# Nanobody substitutions against sulfur carrier protein ThiS

Target, ThiS from Planctomycetaceae: MAELNAQQSPGEIVVTINSQERSLPVEMNLTQLIELLKLEPRYLAIELNGQVISRKLHATTRLTEGDVLEVVTLVGGG

Starting nanobody (numbered sequentially, as is the target): QVQLVESGGGLVQPGGSLRLSCAASGFTISDALNSWVRQAPGEGFEWVSSITSDGTRYDGDSAKGRFTTSRDDAKNTLYLQMSNLQPEDTGVYYCATLKPIGFLDFTVSWGQGTQVTVSS

The two are predicted to dock like this:
Amino acid sequence: MAELNAQQSPGEIVVTINSQERSLPVEMNLTQLIELLKLEPRYLAIELNGQVISRKLHATTRLTEGDVLEVVTLVGGG
Amino acid sequence: QVQLVESGGGLVQPGGSLRLSCAASGFTISDALNSWVRQAPGEGFEWVSSITSDGTRYDGDSAKGRFTTSRDDAKNTLYLQMSNLQPEDTGVYYCATLKPIGFLDFTVSWGQGTQVTVSS
Repeated sequence: MAELNAQQSPGEIVVTINSQERSLPVEMNLTQLIELLKLEPRYLAIELNGQVISRKLHATTRLTEGDVLEVVTLVGGG
Repeated sequence: QVQLVESGGGLVQPGGSLRLSCAASGFTISDALNSWVRQAPGEGFEWVSSITSDGTRYDGDSAKGRFTTSRDDAKNTLYLQMSNLQPEDTGVYYCATLKPIGFLDFTVSWGQGTQVTVSS
């Protein structure tokens, strides 16, 4: 079996989160991402491709290849 | 160091059942978001289901009503119980682990996949 490089896999998409590229499995939604990142939804705003996505839509908003996210946290200090 | 090893795939007749396992080492599976993803021959990848660190489950359309994702924290293992399998479920099933490593930062690790073939 050929040795595979870590972090590369056939089932990934690449998105940008606050100007940093990140690899994610296909069809991950915003609620899953927020939970992965250990963020509190009450204290953040999500922009997806320039549009603010309300909290009620997080669980039905899935990420796709090339998506650009801006996570704006309230009161992060400094 | 982080390793994910899928097992439990095989050949099954339509209507049958399989339980896939994903044994994790090098990290604690309950600290991560864990997913099952599959690829049918000649097709793109399809998300099957996920379980977050707090135990919340998210299922893709193909999994609802037939597949159940679970996690055994004592064995550090993710499971996918599949029932009523059909030829369309044929493919390679991968587990993936997303582990937070800092603010807005995480790593993704994948297993090698396990083949599921549904054929009479």

Every structure here, and every gain, loss or lack of change, is a computed estimate rather than a measurement.

## 1. Y58A and S109Y

Y58 in the binder's CDR2 rests against target T31 and Q32 and hydrogen-bonds to E35, while S109 in CDR3 has no stable contact. Per the model, the pair probably lowers affinity sharply, so the starting design stays the parent.

A58 only grazes target Q32, and Y109 finds no partner. Removing both the ring and its hydroxyl from the target's helix is the likelier cause.

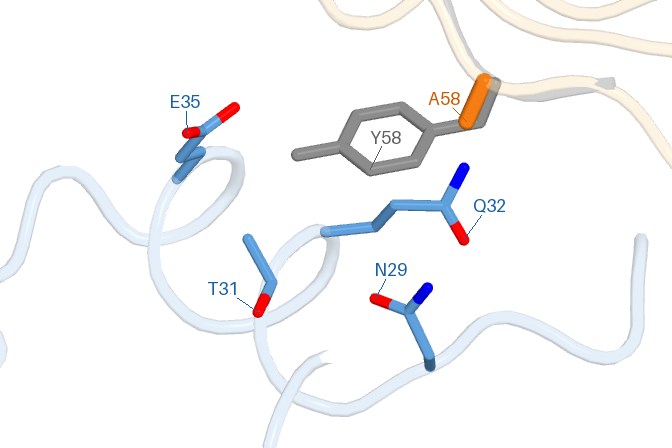
Y58A beside target T31, Q32 and E35, with the old side chain gray, the new one orange and target residues blue. The close-ups each come from a single predicted structure, whose polar contacts are dashed; the text follows the consensus of the predictions, so the two can differ.

## 2. S53H and F106I

S53 in CDR2 hydrogen-bonds to target K38, and F106 in CDR3 lies across target R22, L24, L36 and L37. If these substitutions are introduced, binding is predicted to weaken greatly. Neither is kept.

H53 loses the hydrogen bond, and I106 reaches only target L36 and L37. Isoleucine may be too short to bridge strand and helix as the ring does.

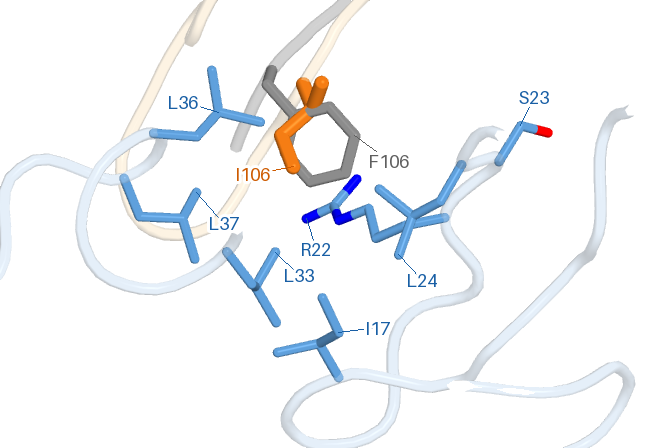
F106I among target R22, L24, L36 and L37.

## 3. L98F and D105R

In CDR3, L98 sits against target P25, M28 and L36, and D105 forms a salt bridge with target R22. The pair is a large predicted loss for binding, and the parent stands.

The model cannot place this mutant reliably, so contacts offer no explanation. Plausibly, R105 repels target R22, or F98 crowds a space suited to leucine.

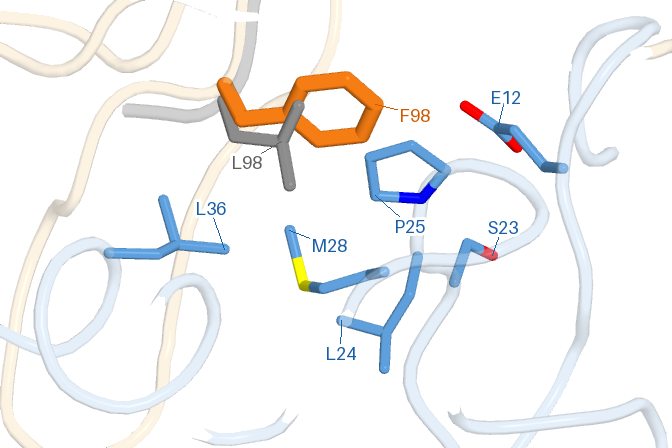
L98F near target P25, M28 and L36.

## 4. L33F and F103H

Binder L33 in CDR1 touches target Q32 and L36, and F103 in CDR3 leans on target T73. Predicted affinity worsens with this pair, which is set aside.

F33 adds a contact with target M28, but H103 makes little contact with T73. The smaller, more polar histidine ring may cost more than F33 offers.

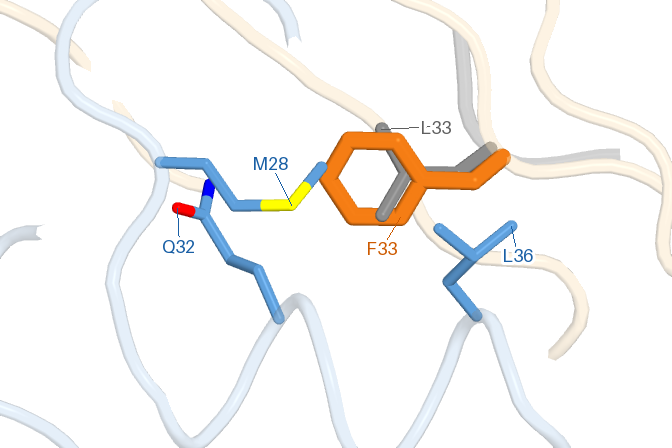
Binder L33F against target M28, Q32 and L36.

## 5. T52K and L104I

T52 in CDR2 rests on target E35. L104 in CDR3 contacts target N18 and V71, and its backbone hydrogen-bonds to R22. Carrying both substitutions, the binder is expected to attach far less firmly, so neither is adopted.

No dependable binding geometry emerges. Lysine may be too long at 52 despite its complementary charge, or isoleucine's branch near the backbone may distort CDR3.

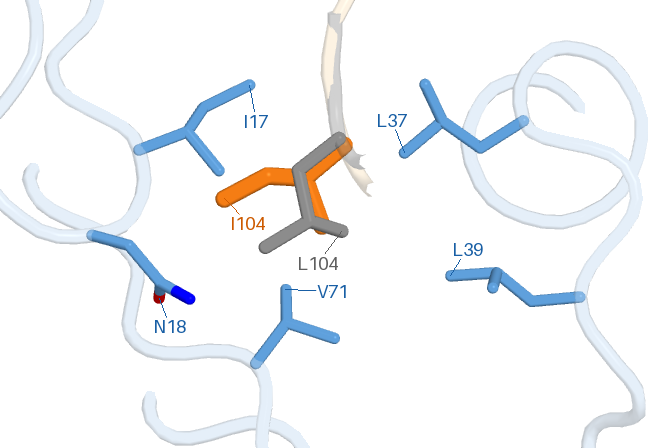
L104I near target N18, L37 and V71.

## 6. L98K and L104R

Both CDR3 leucines cover largely nonpolar surface: L98 at target P25, M28 and L36, and L104 at target N18 and V71. For this mutant, predicted binding is much lower, and the parent is unchanged.

Its position on the target is uncertain. Burying two positive charges without partners would be costly, which may explain the result.

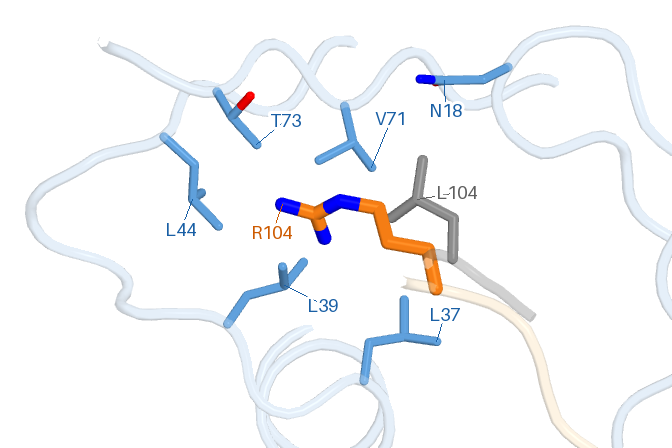
L104R, with the mutant overlaid on the parent's pose, near target N18, L37 and V71.

## 7. L33F and V108L

Binder L33 touches target Q32 and L36, while V108 in CDR3 only brushes target E12 and S23. Per the model, the pair probably boosts affinity, and this mutant becomes the parent.

F33 again reaches target M28, and L108 settles against E12, S23, L24 and P25. Binder L98 gains target L24 and F106 gains target I17, although S53 loses its hydrogen bond to target K38. The larger side chains seem to fill gaps. This also points to F103H as the liability in mutant 4.

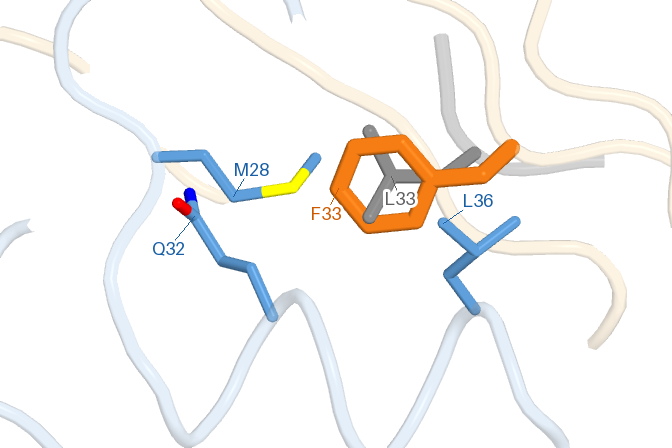
Binder L33F with target M28, Q32 and L36.

## 8. D31W and L104E

D31 in CDR1 makes a backbone hydrogen bond with target K38, and L104 contacts target N18, V71 and R22. If this pair is introduced, binding is expected to weaken severely. It is dropped.

The modelled complex is too uncertain to interpret. A charge beside target V71, a bulky tryptophan in CDR1, or both could be responsible.

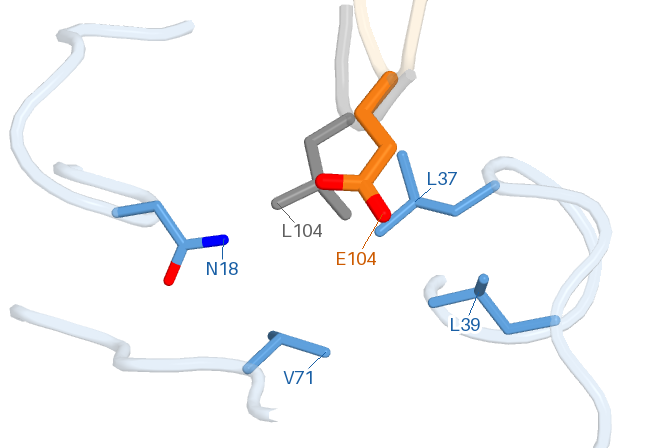
L104E near target N18, L37, L39 and V71.

## 9. T52S and L108V

Binder T52 rests on target E35, and L108 covers target E12, S23, L24 and P25. The pair is roughly binding-neutral in the prediction, so the parent is retained.

S52 and V108 make only faint contacts. Binder L98 and F106 lose their recent gains and Y58 loses its hydrogen bond, while F33 picks up target E35 and framework Y94 picks up target P10. These shifts may offset one another, but the contacts do not clearly explain the tie.

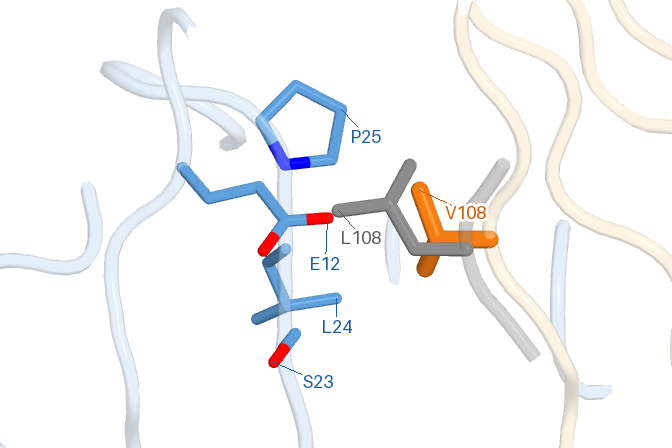
L108V beside target E12, S23, L24 and P25.

## 10. D31S and D105L

Binder D31 hydrogen-bonds through its backbone to target K38, and D105 pairs with target R22. With these substitutions, computed affinity worsens, and neither goes forward.

Both new side chains make little contact, and binder L98 loses target L24, although Y94 gains target P10. Giving up two polar interactions together may account for the decline.

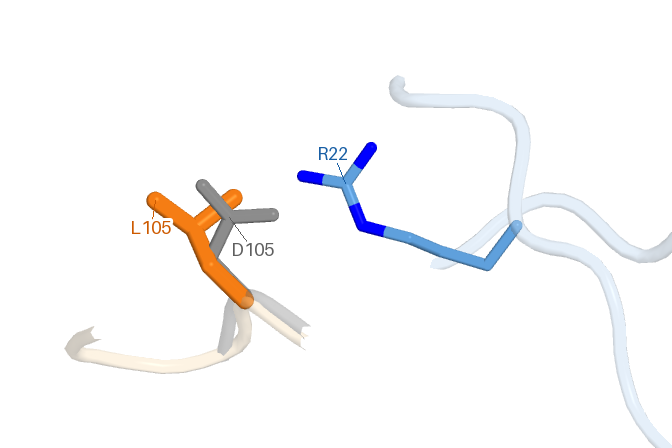
D105L next to target R22.

## 11. T52S and D54E

In CDR2, T52 rests on target E35, and D54 has no consistent contact. Carrying this pair, the binder is predicted to attach more firmly, making this mutant the new parent.

S52 now hydrogen-bonds to target E35, and binder S53 regains its bond to target K38. E54 sits near the like-charged E35, which would normally be unfavorable. The new hydrogen bonds may outweigh that, but S52 made no such bond in mutant 9, so the gain belongs to the combination.

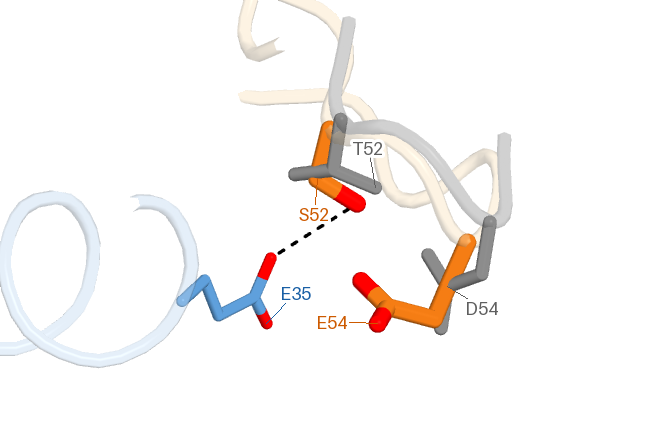
T52S and D54E around target E35.

## 12. Y58F and L98D

Binder Y58 contacts target T31, Q32 and E35, hydrogen-bonding to the last. L98 touches target L24, P25, M28 and L36. For this mutant, modelled binding is lower, and the parent stays.

F58 keeps the ring contacts without the hydrogen bond, D98 retains only target L36, and binder S53 lets go of target K38. A short, charged side chain probably suits the nonpolar patch poorly, and the missing hydroxyl may add to the cost.

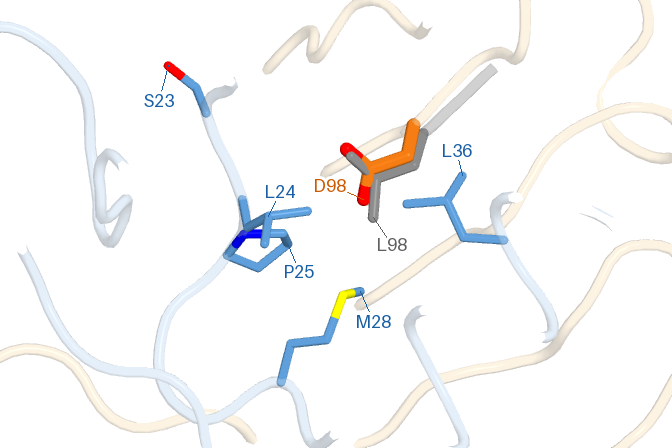
L98D facing target L24, P25, M28 and L36.

## 13. L98I and F103L

Binder L98 lies on target L24, P25, M28 and L36, and F103 on target T73. Per the model, these substitutions probably lower affinity, so they are discarded.

I98 no longer reaches target L24, and L103 leaves T73, merely skimming L39. Both remain hydrophobic, which suggests that shape matters at one or both positions.

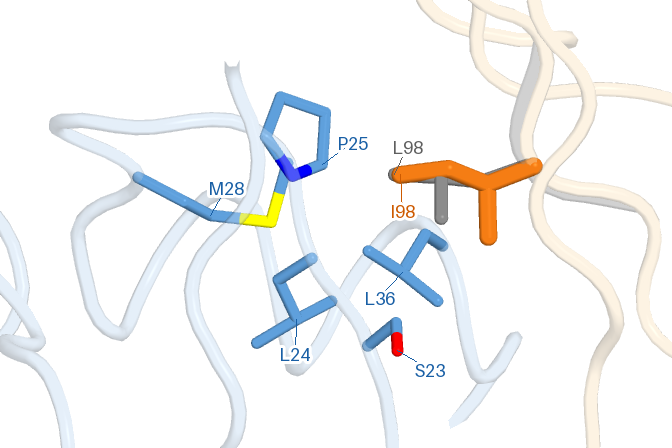
L98I beside target L24, P25, M28 and L36.

## 14. L98K and D105R

Binder L98 occupies the patch around target M28 and L36, and D105 forms the salt bridge to target R22. If both substitutions are made, predicted binding falls steeply, and the parent holds.

The model finds no trustworthy arrangement, as in the earlier mutants containing either substitution. An unpaired charge at 98 and repulsion at 105 are both plausible, but neither is tested alone.

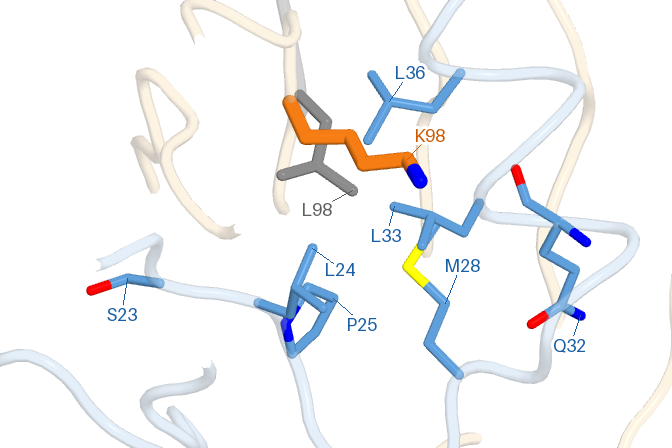
L98K, with the mutant overlaid on the parent's pose, near target L24, P25, M28 and L36.

## 15. K99I and P100L

In CDR3, K99 has no lasting contact, and P100 touches target K38. The pair is a predicted gain for binding, and the mutant takes over as parent.

L100 contacts target L37 as well as K38, and binder L104 also gains target L37. I99 stays out of the interface. Better coverage of the end of the helix is a likely reason, though either substitution could also reshape the loop.

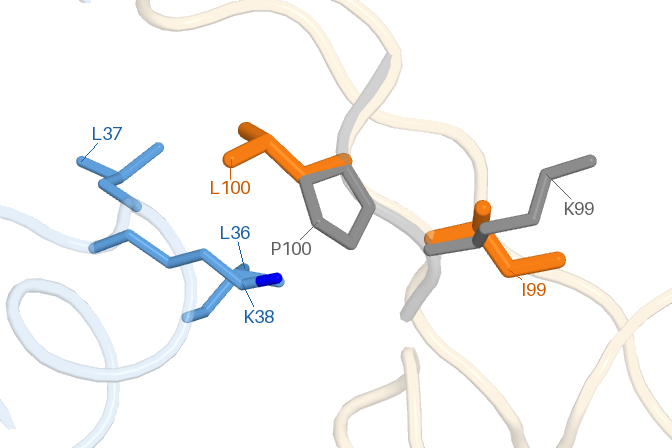
P100L and K99I near target L36, L37 and K38.

## 16. F103Y and D105S

Binder F103 leans on target T73, and D105 is salt-bridged to target R22. Predicted affinity is roughly maintained with this pair, and the parent is not replaced.

Y103 hydrogen-bonds to target T73, while S105 gives up the salt bridge. The new bond may compensate, or the salt bridge may be less important than mutant 10 suggests.

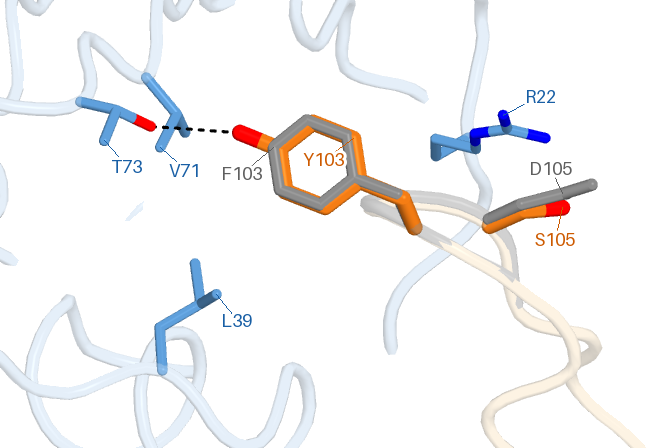
F103Y and D105S with target R22, V71 and T73.

## 17. D31Q and L104E

Binder D31 now only grazes target K38. L104 contacts target N18, L37 and V71, with a backbone hydrogen bond to R22. Carrying these substitutions, the binder is expected to attach less firmly, so they are not kept.

Q31 has no stable contact. E104 keeps the backbone bond and hydrogen-bonds to target N18, but loses L37 and V71. The polar gain apparently does not repay the lost hydrophobic contact.

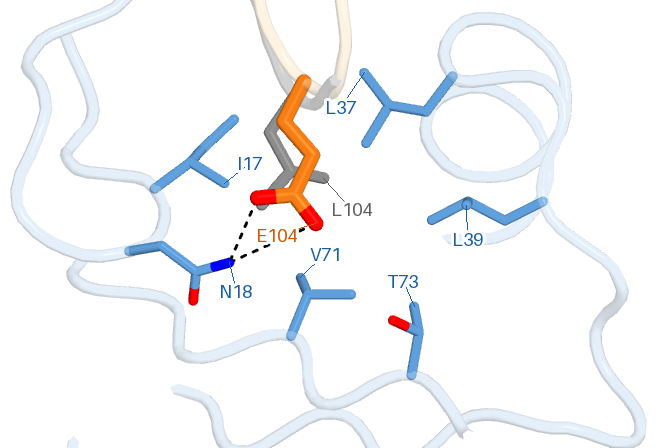
L104E among target N18, L37 and V71.

## 18. L100E and L108V

Binder L100 touches target L37 and K38, and L108 covers target E12, S23, L24 and P25. For this mutant, predicted binding is lower, and the parent remains.

E100 keeps both neighbors but forms no salt bridge with target K38, and V108 pulls back. Binder S52 and T56 lose interactions with target E35, and L98 loses target L24. New contacts from binder D31 to target K38 and from F103 to target L39 seem insufficient. Since L108V also appears in a neutral mutant, the charge at 100 may share the blame.

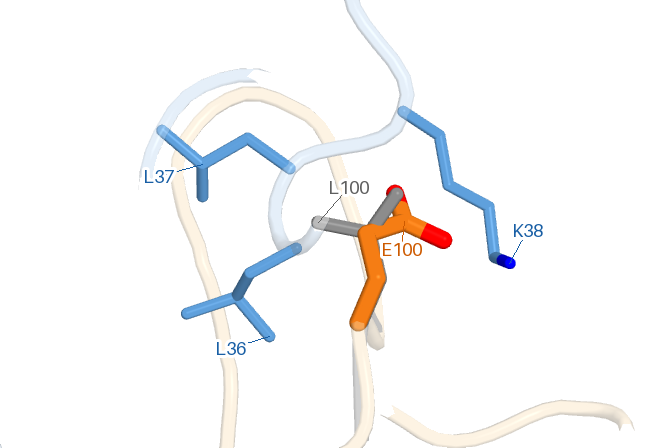
L100E beside target L36, L37 and K38.

## 19. F33Y and L98M

Binder F33 contacts target M28, Q32 and L36, and L98 contacts target L24, P25, M28 and L36. Per the model, the pair probably leaves affinity about the same, so the parent is kept.

Y33 adds a hydrogen bond to target Q32, which framework W47 now also touches, while M98 loses target L24. Small gains and losses likely cancel.

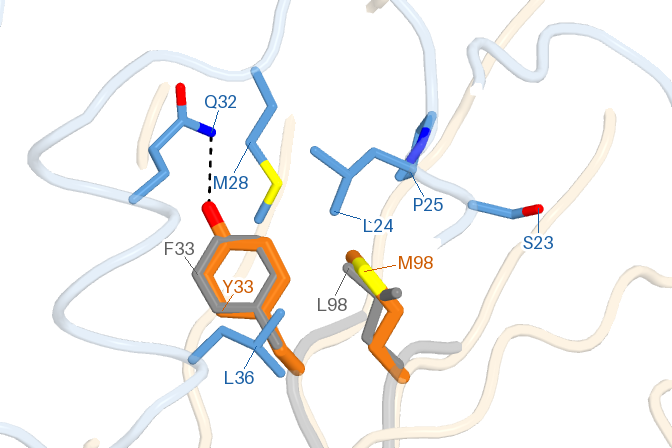
F33Y and L98M with target L24, P25, M28, Q32 and L36.

## What the predictions favor

The best design is mutant 15, which carries L33F, T52S, D54E, K99I, P100L and V108L. It is predicted to bind far better than the starting design, with a confidently modelled interface.

Final sequence: QVQLVESGGGLVQPGGSLRLSCAASGFTISDAFNSWVRQAPGEGFEWVSSISSEGTRYDGDSAKGRFTTSRDDAKNTLYLQMSNLQPEDTGVYYCATLILIGFLDFTLSWGQGTQVTVSS

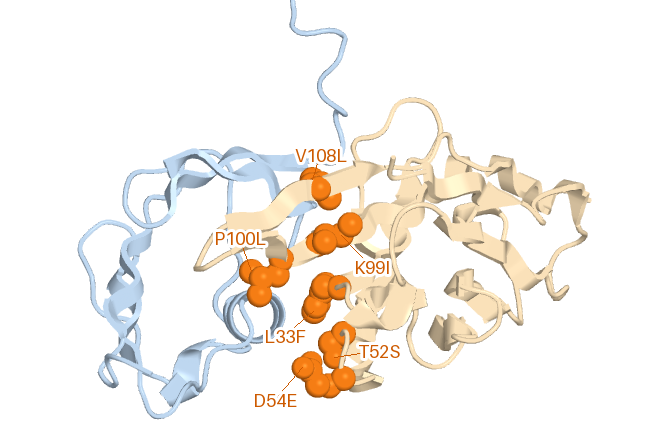
The final complex, with the target pale blue, the binder pale orange and side chains that differ from the start as orange spheres.

Substitutions were always paired, so preferences at single positions are inferences. The predictions favor broad hydrophobic coverage from CDR3: leucines at 98, 100, 104 and 108 and phenylalanine at 106, spread over target L24, P25, M28, L36, L37 and V71. Methionine appears tolerable at 98. Phenylalanine or tyrosine suits binder position 33, against target M28 and Q32, and position 103, against target T73.

Target E35 favors hydroxyl partners, supplied by binder S52, T56 and Y58. Target R22 meets the backbone of binder L104 and the side chain of D105, although serine at 105 is tolerated alongside Y103. Framework F45, W47 and W110, never varied, extend the interface over target S9 to E12 and P25 to E27.

The predictions argue against charges at binder positions 98, 100 and 104, arginine at 105, and removing the ring at 58 or 106. Even conservative swaps call for care, since isoleucine at 98 or 104 appears only in mutants predicted to bind more weakly.